# Nanobody substitutions at the YbeY interface

The target was YbeY from Alcanivorax borkumensis, an endoribonuclease. Its binding site spanned a helical edge, several strands and a largely hydrophobic loop. All structures and binding effects here were computed, and none was tested experimentally.

Target: MNGIPTPTVDIQWASDAPDAPDETHLCEWVRHAAIAAGGVVGDITLRIVDEEEIRTLNRDYRDKDAPTNVLSFPFEMPEGLPEGAMDPLVGDIIICAAVVRREANEQHKPLVAHWAHMVTHGVLHLLGYDHIDDDDAIVMETLEIRALGELGFPDPYSPAQQESQAQPENTELNP

Starting nanobody: EVQLVESGGGVVQPGGSLRLSCVASRITLSILPAAWYRQTPGNQRDWLATILSNGRTYYADSVKGRFTVSRDNAKNTVYLQMNSLRPEDTALYYCRDEIKEYWGQGTLVTVSS

The two are predicted to dock like this:
């Protein structure tokens, strides 16, 4: 929507992920999720990594020595920072392409839909949403469902998602 | 345990240069935002410089043009190049991971004749 602030998005490819969405789609989804959450001003970096890198980050920053699909690292302005010393900053999202692919296969979801969900999920976590308790989960999941629906993707929390599945033309075909 | 180890401090004359290094273990300085701070006795730590994941850098006005923050992703190391040093730059210098807010032990820089 006009007037809603949107982030500046940087994509970092730190993994060979030939079946990942292109940068245009990734940037669009980051901005769309931020708009759905009320807008934000600042930089967001989305880094695409392998299992080893995300496992290291998960272990070091979450005390969980295992791969995961997405991590969000909000940037907290230090106390005592002079006003205007930095441009507005939002934070970093780290996504593991191999985990996203594996989960899409296991859950019988189109790969592109699962990517859009993970990007949206990562942005909302970056902006301070969580789903640890039931009330917070309802708020966050409601936003995810709405943002994804506006992009043309089905509700990721519905058991019926497989029945509404369509293979997008840009989805990689199984050999 | 997470460790951040600063090095490269020492005694230098006014107008001199030093390069500080910060090597991390069990924390990822090469990818996530990192910063340099300094502290004089009896005062709070002052922010000096930040380097972001995308390579963008920011500096406090007191050091802009004289100090440069950089990193070597392959070595999980962040650097602070300090040029045109002044007596008021004398301090204990710290690197910091901006995500978990861990501090190193610091490296002492003394600028005096």
């Amino acid at each position: 929507m006009n007037g809603i602030p949107t982030p500046t998005v940087d994509i970092q490819w730190a993994s060979d992920a030939p079946d990942a969405p292109d940068e245009t789609h990734l940037c669009e989804w980051v901005r769309h999720a931020a708009i759905a959450a009320g807008g934000v001003v600042g930089d967001i970096t989305l880094r695409i990594v392998d299992e080893e890198e995300i496992r290291t980050l998960n272990r070091d920053y979450r005390d969980k020595d295992a791969p995961t699909n997405v991590l969000s690292f909000p940037f907290e302005m230090p106390e005592g920072l002079p006003e205007g010393a930095m441009d507005p900053l939002v934070g970093d999202i780290i996504i593991c392409a191999a985990v996203v692919r594996r989960e899409a296969n296991e859950q019988h979801k189109p790969l592109v839909a699962h990517w859009a969900h993970m990007v949206t999920h990562g942005v909302l976590h970056l902006l301070g949403y969580d789903h640890i308790d039931d009330d917070d989960a309802i708020v966050m999941e409601t936003l995810e469902i709405r943002a994804l629906g506006e992009l043309g993707f089905p509700d990721p929390y519905s058991p019926a998602q497989q029945e509404s599945q369509a293979q997008p033309e840009n989805t990689e075909l199984n050999p | 345990e997470v460790q951040l180890v600063e090095s490269g401090g020492g005694v230098v004359q006014p107008g001199g240069s030093l390069r500080l290094s910060c090597v991390a273990s069990r924390i990822t300085l090469s990818i996530l935002p990192a910063a340099w701070y300094r502290q004089t006795p009896g005062n709070q730590r002052d922010w000096l410089a930040t380097i972001l994941s995308n390579g963008r850098t920011y500096y406090a006005d007191s050091v802009k043009g004289r100090f440069t923050v950089s990193r070597d992703n392959a070595k999980n190391t962040v650097y602070l190049q300090m040029n045109s040093l002044r007596p008021e730059d004398t301090a204990l210098y710290y690197c910091r991971d901006e995500i978990k807010e861990y501090w190193g032990q610091g490296t002492l820089v003394t600028v005096s004749s």

Numbering is sequential along each chain, without antibody conventions. Substitutions are always in the binder, and each mutant was built on and compared with the reference, the best design up to that point.

## CDR2 and CDR1 at the strands and loop

With Y58S, the binder was predicted to bind about as before. CDR2's Y58 had rested against target loop residues M86 and D87, hydrogen-bonding to the latter. Serine kept only M86, while binder N54 gained contacts with target D10 and D43, perhaps compensating. The starting design remained the reference.

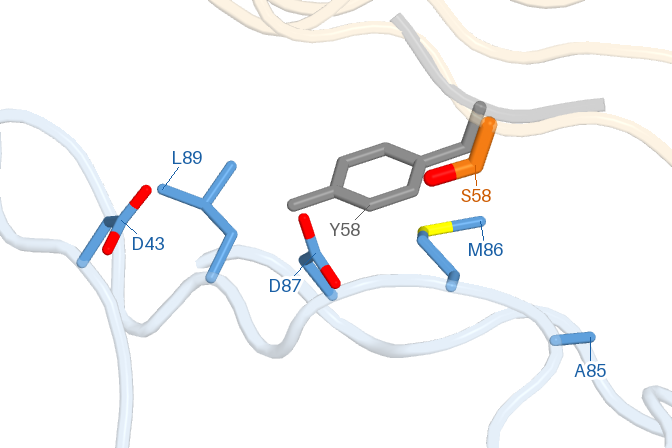
Y58S near target M86 and D87, with the old side chain gray, the new one orange and target residues blue. Only one of the repeated predictions is pictured each time, with dashes for its possible hydrogen bonds; the text counts only contacts that most of the models share.

I31V/S53Q/Y58Q seemed to hurt modelled binding severely. Binder I31 had touched target R47 and E53, and S53 had hydrogen-bonded to target Q12, T45 and D92. The mutant could not be placed reliably, leaving no new contacts to interpret.

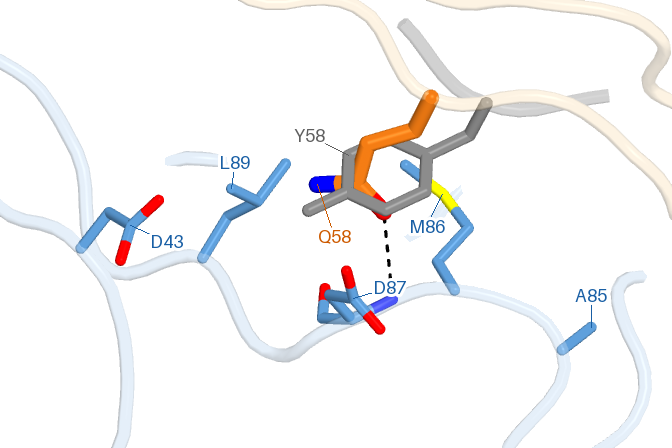
Y58Q with target M86, D87 and L89.

According to the model, I31Y increased binding, and it became the reference. The CDR1 tyrosine still lay against target R47 and E53 but added a hydrogen bond to E53, which isoleucine's side chain cannot make. That plausibly helped, although contacts also shifted elsewhere, with binder R26 reaching target D60.

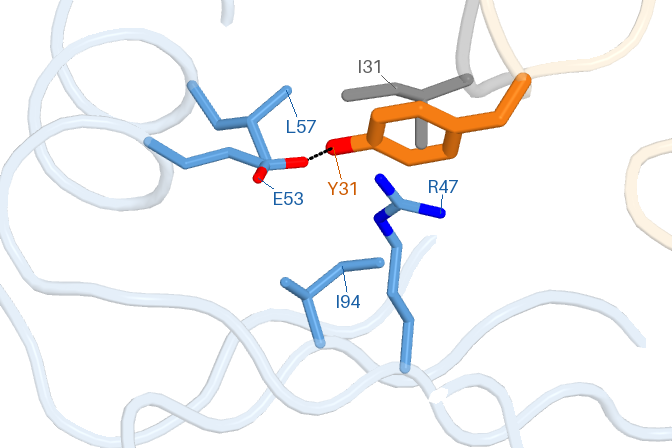
I31Y beside target R47 and E53.

Once T28W/L52G/Y58W was introduced, predicted binding loosened. Binder W28 moved along the target helix to E53, T56 and L57, losing the backbone hydrogen bond to Y61. G52 gave up leucine's hydrophobic contact with target F75 and scarcely reached L89, while W58 exchanged M86 and D87 for L81 and L89. Any of these could have contributed.

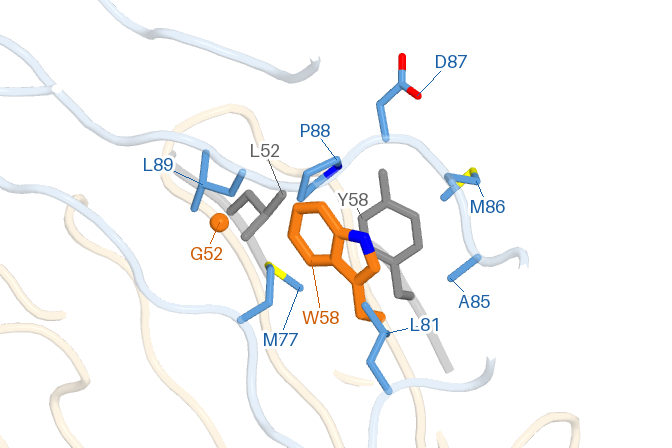
Y58W and L52G near target L81, M86, D87 and L89.

## The helical edge and charged rim

T28V/R56S/E101Q appeared to weaken modelled binding greatly. Binder V28 kept target L57 but lost Y61, and S56 lost arginine's salt bridges to target D43 and D87. Q101 removed a negative charge near target E76, so any relief of repulsion was apparently outweighed.

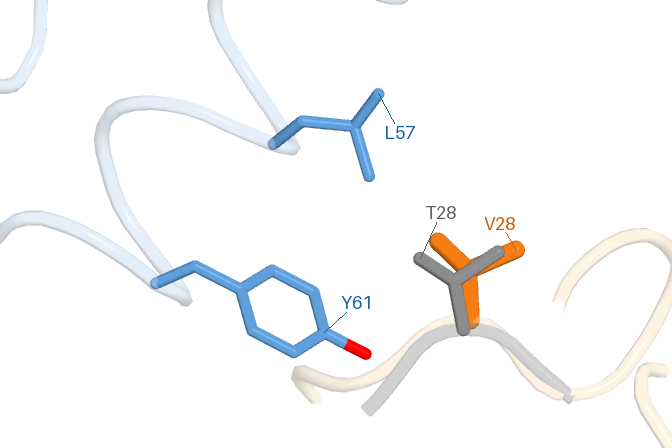
T28V beside target L57 and Y61.

In the model, I99N decreased binding. CDR3's I99 had nestled against target Y61, F73 and L173. Asparagine still met Y61 and F73 but lost L173, and its polar amide probably suited the aromatic surface less well than a hydrocarbon side chain.

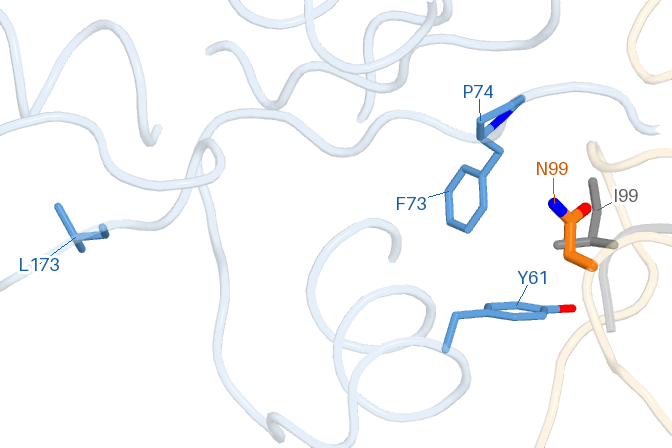
I99N with target Y61, F73 and L173.

With S53Y/R56F/D97Y, the binder was expected to bind far more loosely. Aromatic rings replaced the serine bonded to the target strands, the arginine paired with target D43 and D87, and an aspartate that grazed target Y61. No dependable binding geometry emerged, so crowding and lost charge pairing remained conjectures.

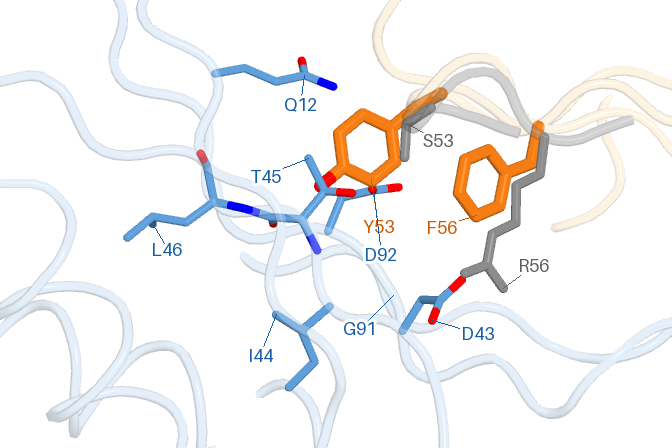
S53Y and R56F, overlaid on the reference pose, near target Q12, D43, T45 and D92.

L32F/T50D also looked very damaging to predicted binding. Binder L32 had fitted among target Y61, F73 and D92, and T50 had touched target M86. The mutant's placement was uncertain. Phenylalanine may have been too large, or aspartate poorly suited to a hydrophobic neighbor.

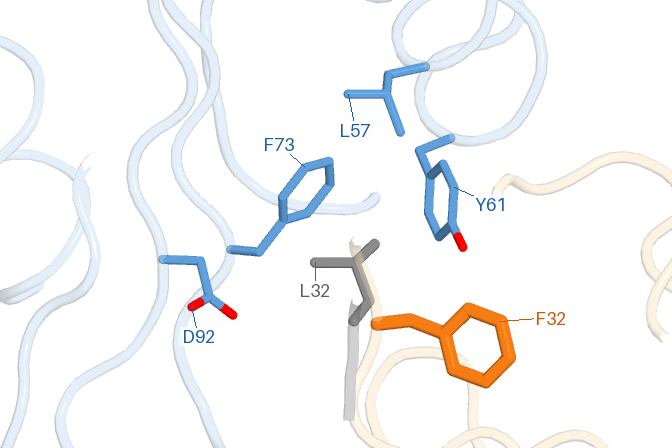
L32F, overlaid on the reference pose, among target Y61, F73 and D92.

The model indicated that T28S/K100R sharply reduced binding. Binder S28 kept the backbone hydrogen bond to target Y61 and added one to D60, but lost the snug fit against L57 and Y61. R100 retained lysine's contacts and added a salt bridge to target D63. Elsewhere, binder R26 lost target D60, and binder Y31 lost its hydrogen bond to E53. These mixed changes did not clearly explain so large a drop.

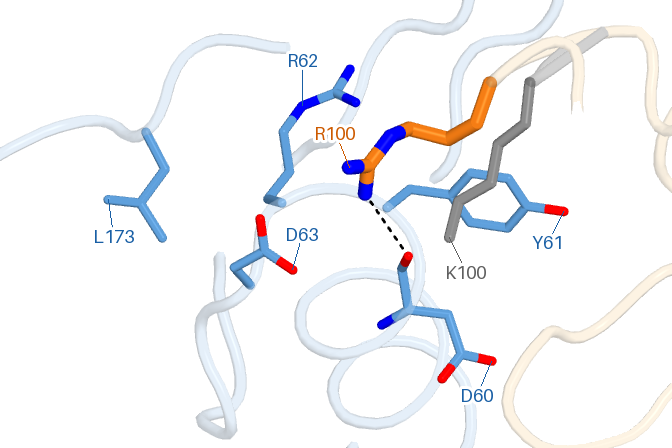
K100R near target D60, Y61 and D63.

## Across the three CDRs

Once Y31I/L52I/E101K was adopted, the binder was predicted to bind more tightly, and this mutant became the reference. Position 31 reverted to isoleucine, giving up the hydrogen bond to target E53, and I52 kept target L89 but lost F75. K101 replaced a like-charge encounter with target E76 by a hydrogen bond to its backbone. The charge reversal was the most plausible contributor, but it was not tested alone.

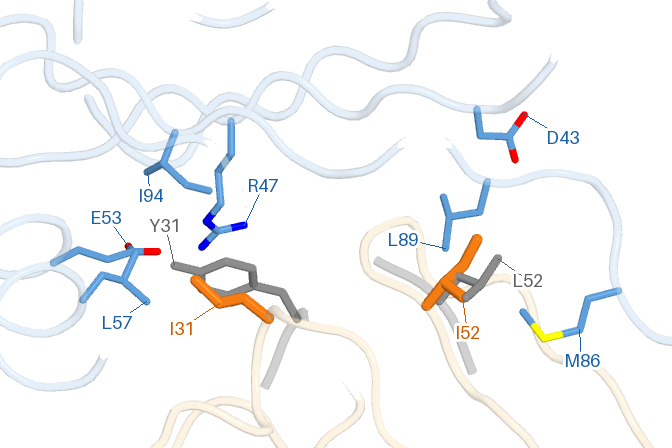
Y31I and L52I with target R47, E53 and L89.

T50N/S53G/R56L seemed to hurt computed binding. Binder N50 still touched target M86. G53 kept the backbone hydrogen bond to target Q12 but lost T45 and D92, and L56 could not pair with target D43 or D87. The lost polar interactions offered a likely explanation.

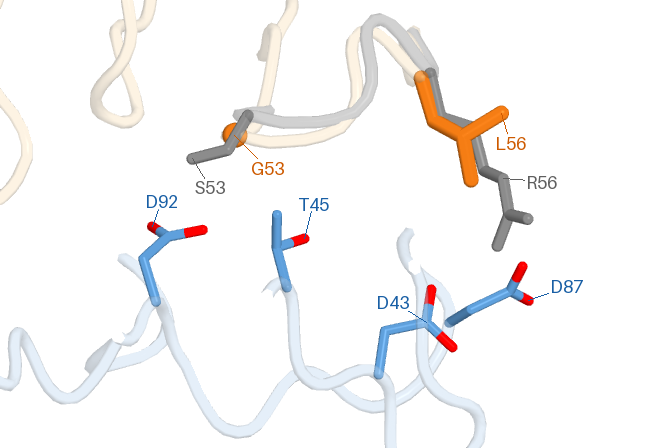
S53G and R56L near target D43, T45, D87 and D92.

According to the model, I27V/I31V/K101Y left binding essentially unaffected, and the reference stayed. Binder V27 kept target Y61, while V31 kept R47 but lost E53. Y101 preserved the hydrogen bond to the backbone of target E76, suggesting that a positive charge was not essential there.

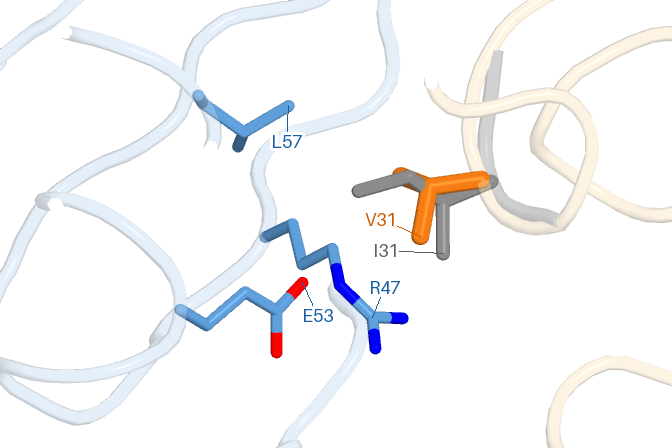
I31V beside target R47 and E53.

## CDR1 at the helix and CDR2 at the strands

With T28S alone, predicted binding was about the same, and the substitution was not kept. Serine lost contact with target L57 but held the backbone hydrogen bond to Y61. This cast suspicion on K100R in the earlier double mutant, although the references differed.

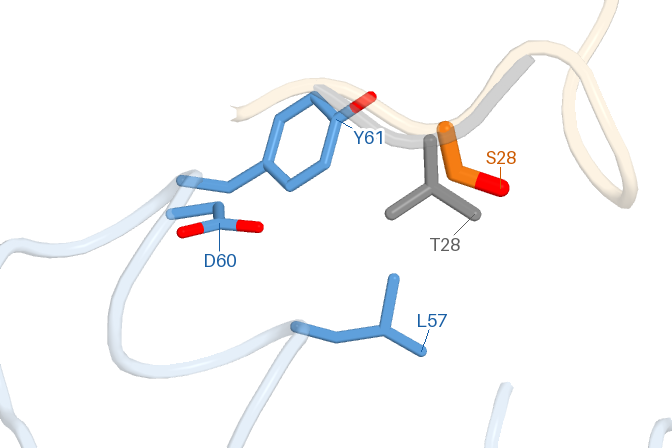
T28S near target L57 and Y61.

S53Y alone appeared to weaken modelled binding severely. Tyrosine spread across target Q12, T45, R47, D92 and I94 and hydrogen-bonded to R47 and E53. However, the original hydrogen bonds to Q12 and D92 disappeared. The broader contact apparently could not replace the close polar fit of a small residue.

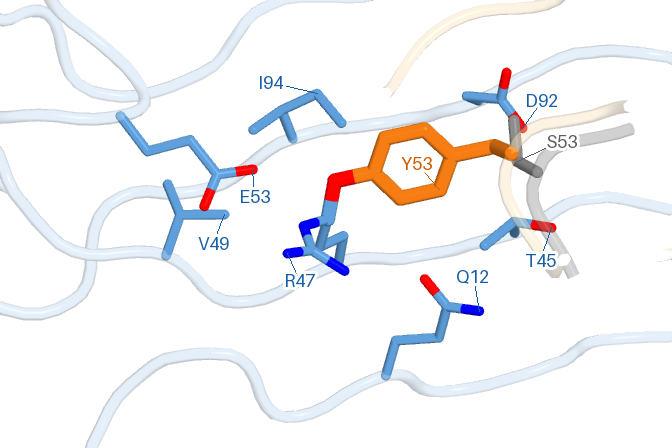
S53Y among target Q12, T45, R47, E53, D92 and I94.

In the model, T28N/S30G increased binding, and it became the reference. Binder N28 kept the contact with target L57 and the backbone hydrogen bond to Y61, and also settled against Y61. Position 30 had no lasting target contact before or after, though glycine may have eased the CDR1 conformation. The two effects were not separated.

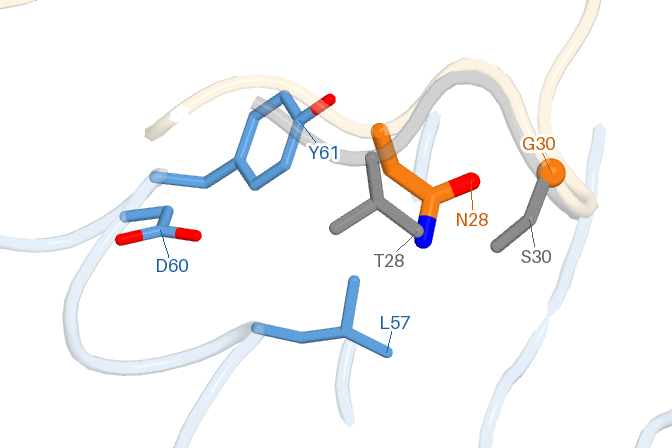
T28N beside target L57, D60 and Y61.

## The whole interface

The best design carried T28N/S30G/L52I/E101K relative to the start. It was predicted to bind far better than the starting nanobody, with a confidently modelled interface.

Final nanobody: EVQLVESGGGVVQPGGSLRLSCVASRINLGILPAAWYRQTPGNQRDWLATIISNGRTYYADSVKGRFTVSRDNAKNTVYLQMNSLRPEDTALYYCRDEIKKYWGQGTLVTVSS

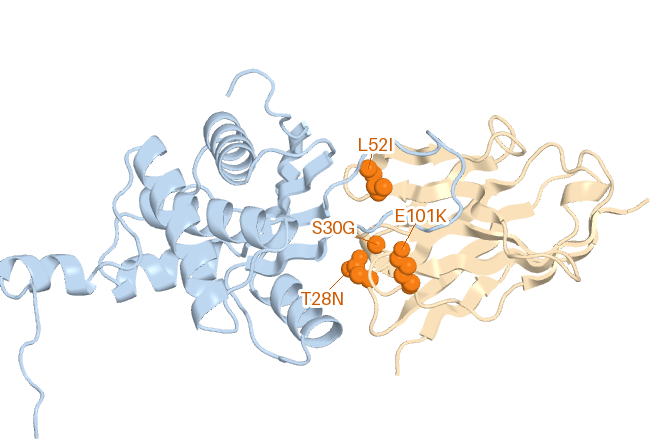
The final complex, with the target pale blue, the binder pale orange and side chains that differ from the start as orange spheres.

The predictions favored hydrophobic side chains at binder positions 27, 32 and 99, around target Y61 and F73, and a small polar residue at 28 that preserved the backbone hydrogen bond to Y61. Binder P33, W47, T50 and I52 covered the target's hydrophobic loop. At the strands, the models favored serine at binder 53 for Q12, T45 and D92 and, less certainly, arginine at 56 for D43. Lysine or tyrosine at binder 101 suited target E76, while positions 31 and 58 tolerated some variation.

The predictions argued against bulk at 53 and asparagine at 99. Combined substitutions also suggested avoiding an acid at 101, loss of the charge at 56, arginine at 100 and the L32F/T50D pair. Additional contacts alone did not ensure better predicted binding.